Side-chain substitutions in an antibody Fv against a DUF1318 domain protein

The target, a DUF1318 domain-containing protein from a Nitrospirota bacterium: MGGRLEEIDRLRDSGVVGEGNNGLLLNRSNSLSEEERKLIQNENEDRKIVMKGMAKAIVKINGLPDNESNIKQVMPQAIKQFVSVKREKAKSGWWIQDDDGKWYKK

The starting Fv: VH: QVQLQQPGTELVKPGASVKLSCKASGYTFTLYFMHWVKQRPGQGLEWIGHIDPFNGKTNYNEKFKRMATLTVDKSSSTAYMQLSSLTSEDSAVYYCARDALDEGFTLDYWGQGTSVTVSS VL: EIQMTQTTSSLSASLGDRVTISCRASQDIDDMLNWYQQKPDGTVKLLIYYAKSLYSGVPSRFSGSGSGTDYSLTISNLEQEDIATYFCQQNDGYPYTFGGGTKLEIK

The predicted pose of the binder on its target:
């Protein structure tokens, strides 16, 4: 588990992977090995779980019933908030996808 | 560096109220929920509730809903918890803690806690 | 509300030992389980989130395991600085709830 974070950081340092505007790590080149692709996939699955949990929290704090319809309705807000946090925490030199899909270096 | 500064102690009389502060620094205050947690001496931890500092909306543990009020002051990056109608059961250490949000809705940074003593 | 149980309230071990602290939820919490360390001075730190994900900066000798209702924290190669009380906490449902804590002592 600790090894996954270090390896992902190396991929972000090199610019091969960046922070997508959808909350996922996105491939910026075709140089990923099969092992590296699996690491990114596993991280993105965890991120999807977190974004759904964030939608549940937004539903609850807004006083709405915790059901799939309300979660789906607030999911875009959850993704935006998750993306904002990831952008804030990104290290200098990491690549970030803006809302228009363009990449910039932090 | 992320820091949550809380006063060390508060002495309060039974039936009175107290307003506890949590001064945040080192991050964008409005991006992260702020949580409050109670710990009585020698006891476990109880979640009181949280507040979204962006809009001031709150979610409380039902157990604490009648006696705790969470607020924020965005201009000073400070979260507050007012505890009202205090009894000896409310003597405890009260923590503020930041929600990591992007790492599993976990409490990644905690204040040092404020020790509240309720006695006549 | 979801109850969290740590049946072992205190545990003694020697430096270099491997220890396991157990936590049980009253219902399936779908790996929404976090571990915290509280030092004797009251300082609290996050160790593990999502049952087994290591928080940034936490030594790799800490690991989490389990699923469903049964979870564990393992500390390999125990060090003096690991003297603390360890709490599990679920965030699958509101209110968030904590286990009663397991106090770890060296020797």
């Amino acid at each position: 588990m600790g090894g996954r974070l270090e390896e992902i950081d190396r991929l972000r340092d090199s610019g091969v992977v960046g922070e997508g505007n959808n909350g996922l790590l996105l491939n910026r080149s075709n140089s990923l090995s099969e092992e590296e692709r699996k690491l990114i996939q596993n991280e993105n699955e965890d991120r999807k779980i977190v974004m759904k949990g964030m939608a549940k929290a937004i539903v609850k704090i807004n006083g709405l019933p915790d059901n799939e319809s309300n979660i789906k309705q607030v999911m875009p807000q959850a993704i935006k908030q998750f993306v904002s946090v990831k952008r804030e925490k990104a290290k200098s030199g990491w690549w970030i996808q803006d809302d228009d899909g363009k990449w910039y270096k932090k | 560096q992320v820091q949550l500064q809380q006063p060390g102690t508060e002495l309060v009389k039974p039936g009175a109220s107290v307003k506890l502060s949590c001064k945040a620094s080192g991050y964008t205050f409005t991006l992260y929920f702020m949580h409050w947690v109670k710990q009585r001496p020698g006891q476990g931890l109880e979640w009181i509730g949280h507040i979204d500092p962006f809009n001031g909306k709150t979610n409380y543990n039902e157990k604490f809903k009648r006696m705790a009020t969470l607020t924020v002051d965005k201009s000073s990056s400070t979260a507050y918890m007012q505890l009202s109608s205090l009894t000896s059961e409310d003597s405890a250490v009260y923590y503020c803690a930041r929600d990591a949000l992007d790492e599993g809705f976990t409490l990644d940074y905690w204040g040092q806690g404020t020790s509240v003593t309720v006695s006549s | 509300e979801i109850q969290m149980t740590q049946t072992t309230s205190s545990l003694s071990a020697s430096l270099g030992d491997r220890v396991t602290i157990s936590c049980r939820a009253s219902q399936d919490i779908d790996d929404m389980l976090n571990w915290y360390q509280q030092k004797p001075d009251g300082t609290v730190k996050l160790l593990i989130y999502y049952a087994k994900s290591l928080y940034s900066g936490v030594p790799s000798r800490f690991s989490g395991s389990g699923s469903g209702t049964d979870y564990s924290l393992t500390i390999s190669n125990l060090e003096q600085e690991d003297i603390a009380t360890y709490f599990c906490q679920q965030n699958d449902g509101y209110p968030y709830t904590f286990g009663g804590g397991t106090k770890l002592e060296i020797k």

Effects on binding are judged by computer modelling, so all structures and outcomes here are computed rather than measured. Binder residues carry H: for the heavy chain or L: for the light chain, and target residues have no prefix. Numbering is sequential along each chain.

The site is mostly helical. One stretch offers Ile49, Val50, Gly53, Met54, Ala57, Lys60, Ile61 and Asn62, and another runs from Gln81 through Phe82, Ser84 and Val85 to the charged Lys86, Glu88 and Lys89. At the start, CDR-H1 lies against the second stretch, CDR-H2 and the light chain meet the first, and CDR-H3 reaches both.

The first variant changes H:Phe33 to Ile and L:Tyr50 to Asn. It is a far poorer predicted binder than the start, which remains the working design. H:Phe33 only grazes Ala57 and Gln81, while L:Tyr50 rests on Ile49. The variant cannot be placed reliably on the target, so a cost from removing either ring is only an inference.

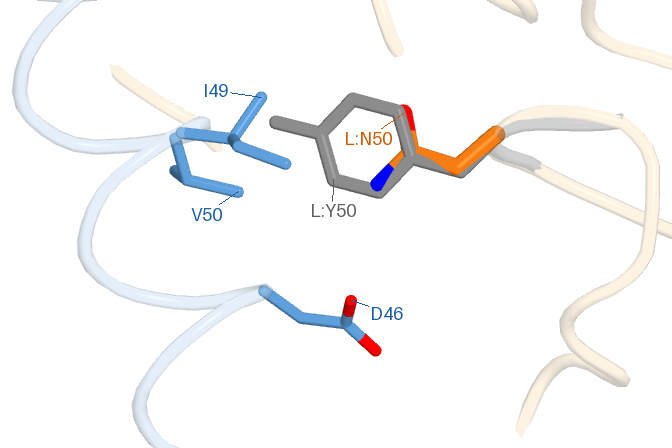
L:Tyr50 to Asn, overlaid on the earlier pose near Asp46, Ile49 and Val50, with the old side chain gray, the new one orange and target residues blue. These views use one predicted model apiece and draw its polar contacts as dashes; the description keeps to bonds found in a majority of the models.

Next come H:Lys57 to Phe and H:Glu103 to Tyr, giving a much poorer predicted binder. The lysine lies against Ile61 and hydrogen bonds to Asn62, and the glutamate forms a salt bridge with Lys89. No dependable pose emerges, but phenylalanine cannot supply that hydrogen bond, nor tyrosine that charge.

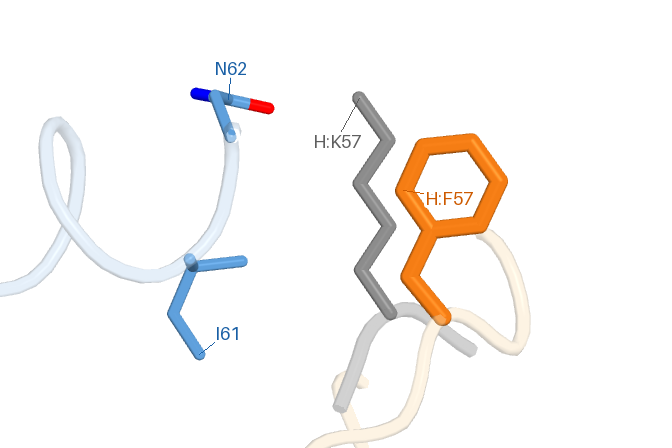
H:Lys57 to Phe beside Ile61 and Asn62.

Changing H:Leu101 to Met and L:Met32 to Val yields a far better predicted binder, which becomes the working design. In CDR-H3, leucine contacts only Met54, whereas the longer, flexible methionine also reaches Gln81 and Val85. The H:Ala100 backbone gains a hydrogen bond to Lys89, and H:Glu103 loses its salt bridge there. Neither residue at L:32, in CDR-L1, holds a steady target contact. Bridging the two stretches with methionine is the likelier explanation, though the substitutions are not tested apart.

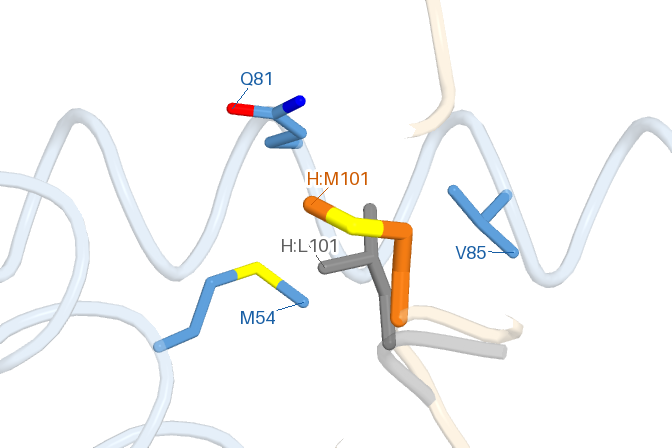
H:Leu101 to Met among Met54, Gln81 and Val85.

With H:Tyr27 to His and H:Thr58 to Ser, the Fv is a better predicted binder, and both substitutions join the working design. Before and after, H:27 only brushes Glu88 and H:58 only brushes Ile61. Elsewhere, H:Phe105 recovers a contact with Val50 seen at the start, and H:Lys57 loses its hydrogen bond to Asn62. These small shifts do not clearly explain the gain.

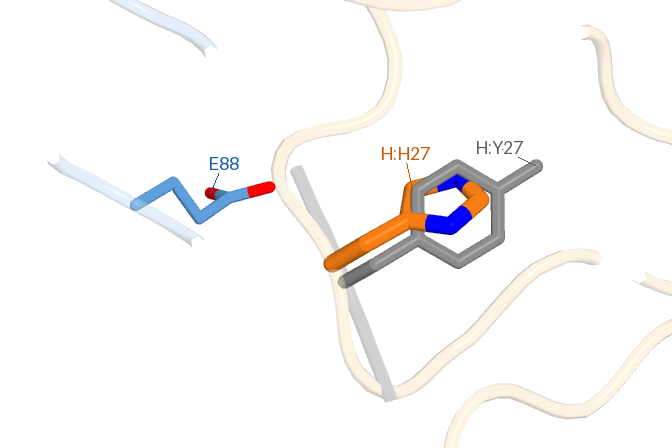
H:Tyr27 to His near Glu88.

The next variant pairs H:Leu31 to Ser with L:Ser53 to Asn. It is a poorer predicted binder and is set aside. Serine at H:31 keeps the backbone hydrogen bond to Gln81 but gives up leucine's packing against Ser84 and Glu88. In CDR-L2, the asparagine turns a glancing contact with Met1 into a closer one, apparently too little to compensate.

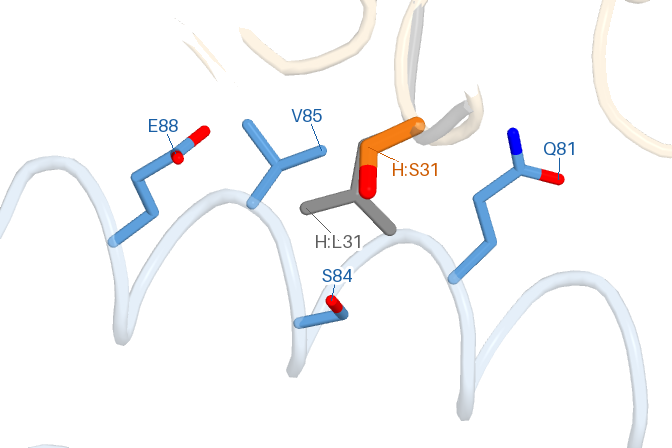
H:Leu31 to Ser with Gln81, Ser84, Val85 and Glu88.

H:Lys57 to Leu and H:Phe105 to Ile together make a far poorer predicted binder. Leucine keeps the contact with Asn62 and adds Ile61. The phenylalanine ring covers Val50, Gly53 and Met54, while isoleucine finds no lasting contact. Glycine leaves a shallow opening on a helix, which a flat ring probably fills better than a shorter, branched side chain.

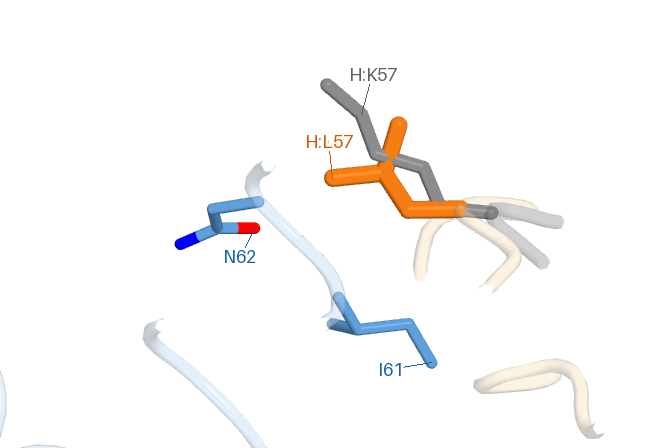
H:Lys57 to Leu beside Ile61 and Asn62.

Combining H:Tyr32 to Gln with H:Lys57 to Leu also gives a much poorer predicted binder. Tyrosine lies across Val85, Glu88 and Lys89 and hydrogen bonds to Glu88, but glutamine retains only Val85. H:Leu57 still meets Asn62, and L:Tyr50 picks up Ile49. Losing the tyrosine is a plausible cause, although the leucine shared with the previous variant could contribute to both results.

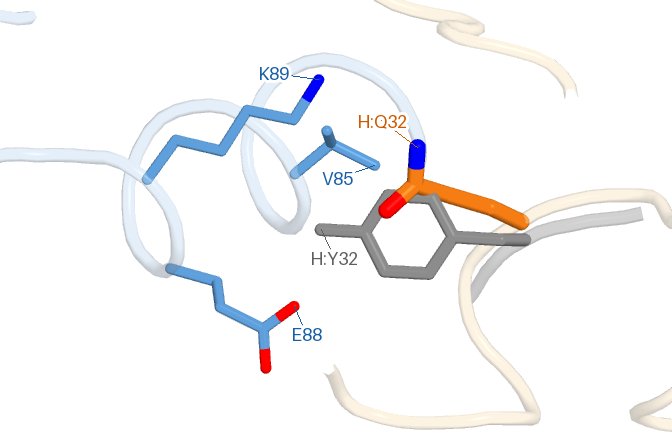
H:Tyr32 to Gln with Val85, Glu88 and Lys89.

After H:His27 to Asn and L:Lys52 to Gln, predicted binding is about the same, and the working design stays. Asparagine skims Glu88 much as histidine does. L:52 loses a faint contact with Gly2, while L:Ser53 gains a hydrogen bond to the Gly2 backbone. Both substituted positions seem to lie on a tolerant rim.

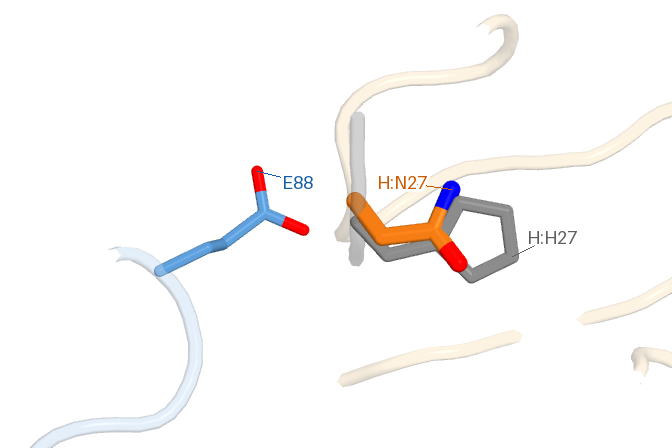
H:His27 to Asn near Glu88.

A variant carrying H:Lys57 to Glu and L:Ser53 to Leu is a far poorer predicted binder. Glutamate reverses the charge and leaves Asn62, and L:53 trades light contact with Met1 and Gly2 for packing against Asp46. H:Leu31 loses Gln81 and Ser84, and H:Asn59 loses Lys60. In exchange, H:Thr28 packs against Glu88, H:Phe105 reaches Ala57, and H:Glu103 regains its salt bridge. Such scattered changes suggest that the whole Fv sits differently.

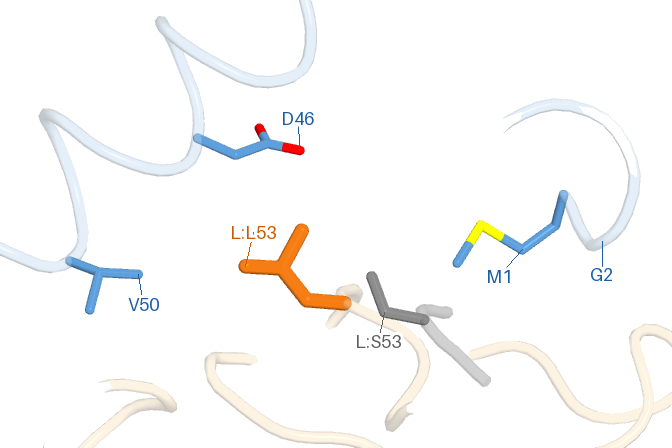
L:Ser53 to Leu with Met1, Gly2, Asp46 and Val50.

The following pair is H:Arg98 to Tyr and L:Tyr94 to Asp, and the result is a much poorer predicted binder. The arginine sits near the like charge of Lys89, and L:Tyr94 in CDR-L3 leans on Lys60. Removing a repulsion and offering lysine an acid both look reasonable by charge alone, yet the variant has no trustworthy pose. The arginine may support its loop, or the ring's packing may matter more than a possible salt bridge.

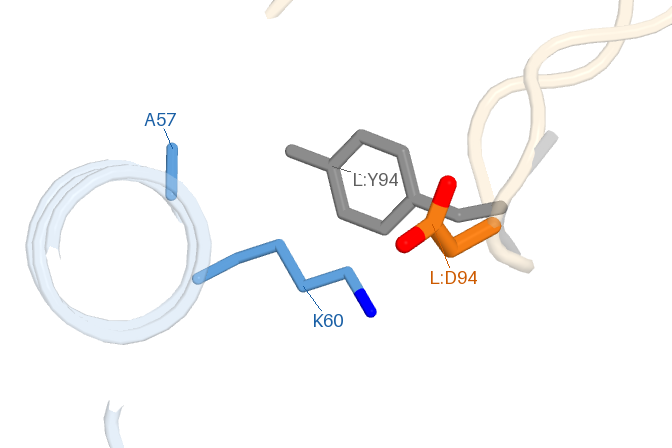
L:Tyr94 to Asp, overlaid on the earlier pose near Ala57 and Lys60.

Changing H:His50 to Tyr and H:Phe105 to Ile produces a far poorer predicted binder. In CDR-H2, tyrosine keeps the contact with Ile61 and adds a hydrogen bond to the Ala57 backbone, though H:Phe33 loses Ile61. Isoleucine again lets go of Val50, Gly53 and Met54. Seeing the same loss with a different partner strengthens the case for a ring at H:105.

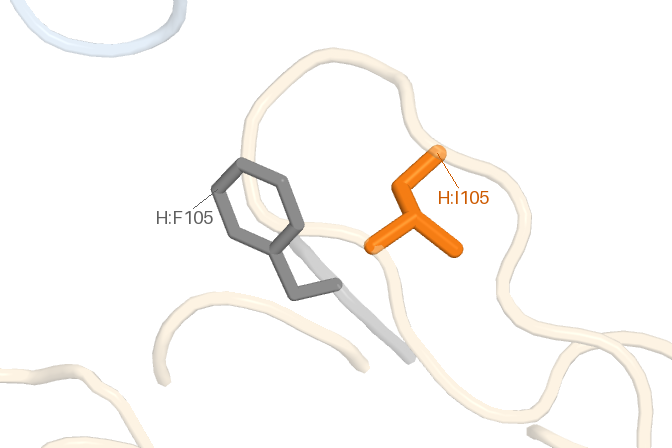
H:Phe105 to Ile, with the earlier binder overlaid on the variant's pose.

With H:Ser58 to Arg and H:Asp102 to Val, the Fv is a much poorer predicted binder. The serine is marginal to Ile61, but the aspartate nestles against Phe82, Val85, Lys86 and Lys89 and forms salt bridges with both lysines. Valine cannot pair with these charges, which is the likely cost. Without a reliable pose, harm from the bulky arginine cannot be excluded.

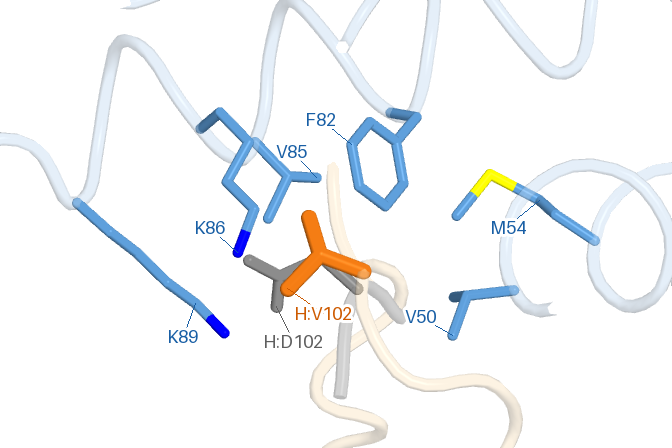
H:Asp102 to Val, overlaid on the earlier pose near Phe82, Val85, Lys86 and Lys89.

H:His27 to Tyr and H:Thr30 to Ser leave predicted binding essentially unchanged, and neither is kept. H:27 still skirts Glu88, and H:30 loses a slight touch on Gln81. H:Leu31 slips off Glu88 and H:Phe105 off Val50, with no evident penalty. Since restoring tyrosine seems to cost little, the earlier gain may owe more to H:Ser58, though no variant isolates it.

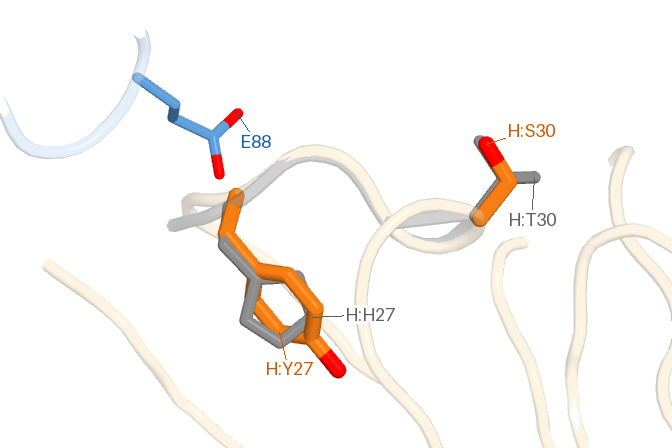
H:His27 to Tyr and H:Thr30 to Ser, with Glu88.

Another variant takes H:Thr28 to Arg and H:Met101 to Phe, and is a far poorer predicted binder. Arginine keeps the backbone hydrogen bond to Glu88 but replaces threonine's side-chain hydrogen bond with packing, forming no salt bridge. Phenylalanine keeps Met54 but meets Gln81 instead of Val85. The H:Ala100 bond to Lys89 and the H:Phe105 contact with Val50 also disappear, so the rigid ring may unsettle CDR-H3.

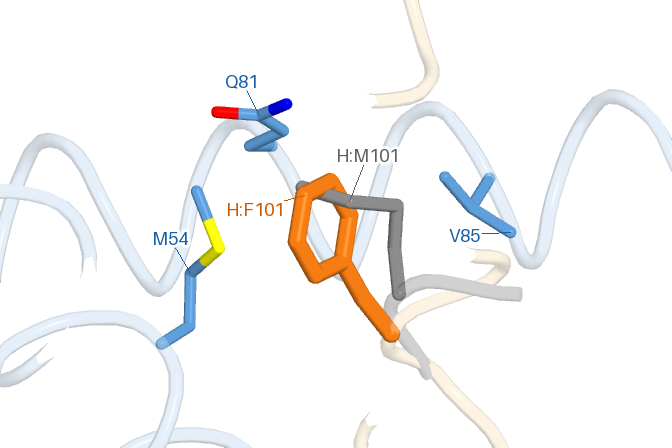
H:Met101 to Phe among Met54, Gln81 and Val85.

Pairing H:Thr28 to Leu with H:Lys57 to Gly gives a much poorer predicted binder. Leucine loses both hydrogen bonds to Glu88 and merely grazes Ser84. Glycine, lacking a side chain, keeps only faint contact with Ile61 and Asn62. H:Asp52 newly rests against Ile61, which seemingly cannot offset losses in two loops.

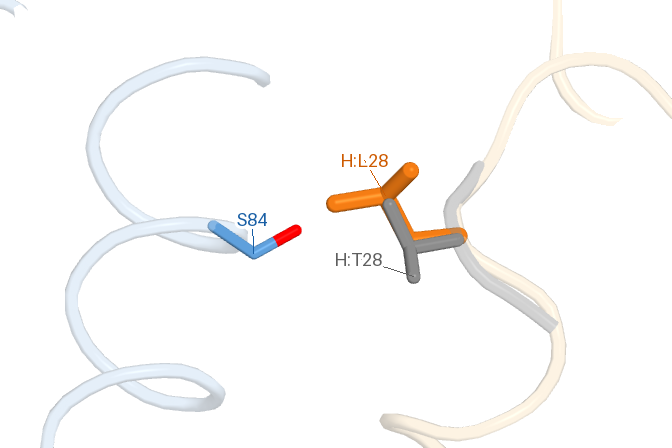
H:Thr28 to Leu near Ser84, with the earlier binder overlaid on the variant's pose.

The best design overall carries H:Tyr27 to His, H:Thr58 to Ser, H:Leu101 to Met and L:Met32 to Val. It is a far better predicted binder than the start, and its interface is modelled with confidence.

Its sequence: VH: QVQLQQPGTELVKPGASVKLSCKASGHTFTLYFMHWVKQRPGQGLEWIGHIDPFNGKSNYNEKFKRMATLTVDKSSSTAYMQLSSLTSEDSAVYYCARDAMDEGFTLDYWGQGTSVTVSS VL: EIQMTQTTSSLSASLGDRVTISCRASQDIDDVLNWYQQKPDGTVKLLIYYAKSLYSGVPSRFSGSGSGTDYSLTISNLEQEDIATYFCQQNDGYPYTFGGGTKLEIK

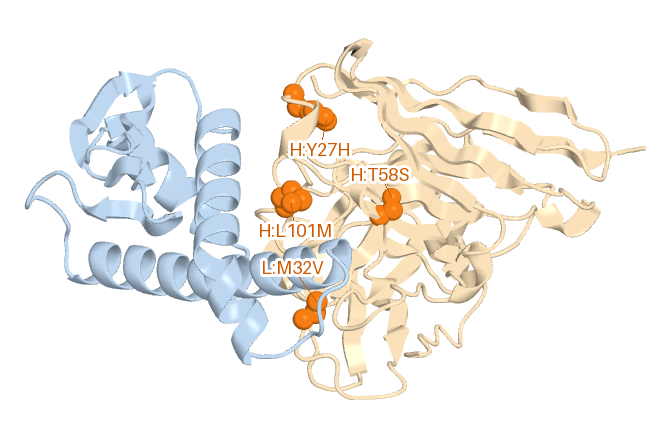
The final complex, with the target pale blue, the binder pale orange and side chains that differ from the start as orange spheres.

The predictions favor an interface carried mainly by the heavy chain, although paired substitutions make each position's role an inference. In CDR-H3, they favor a flexible hydrophobic methionine at H:101 between Met54 and Val85, an acid at H:102 for Lys86 and Lys89, and an aromatic ring at H:105 over Val50, Gly53 and Met54. In CDR-H1, they favor the hydroxyl-bearing H:Thr28 and H:Tyr32 for hydrogen bonds to Glu88, with leucine's bulk at H:31. Around Lys60, Ile61 and Asn62, the favored design keeps H:Phe33, H:His50, H:Asn55, H:Lys57, H:Asn59 and L:Tyr94.

Rim positions such as H:27 appear to allow variety. The predictions argue against trading contact rings for smaller side chains, neutralizing H:Asp102, putting a rigid ring at H:101, or choosing substitutions by charge alone. Every variant that replaces H:Lys57 is also a far poorer predicted binder, so lysine is the safer choice there.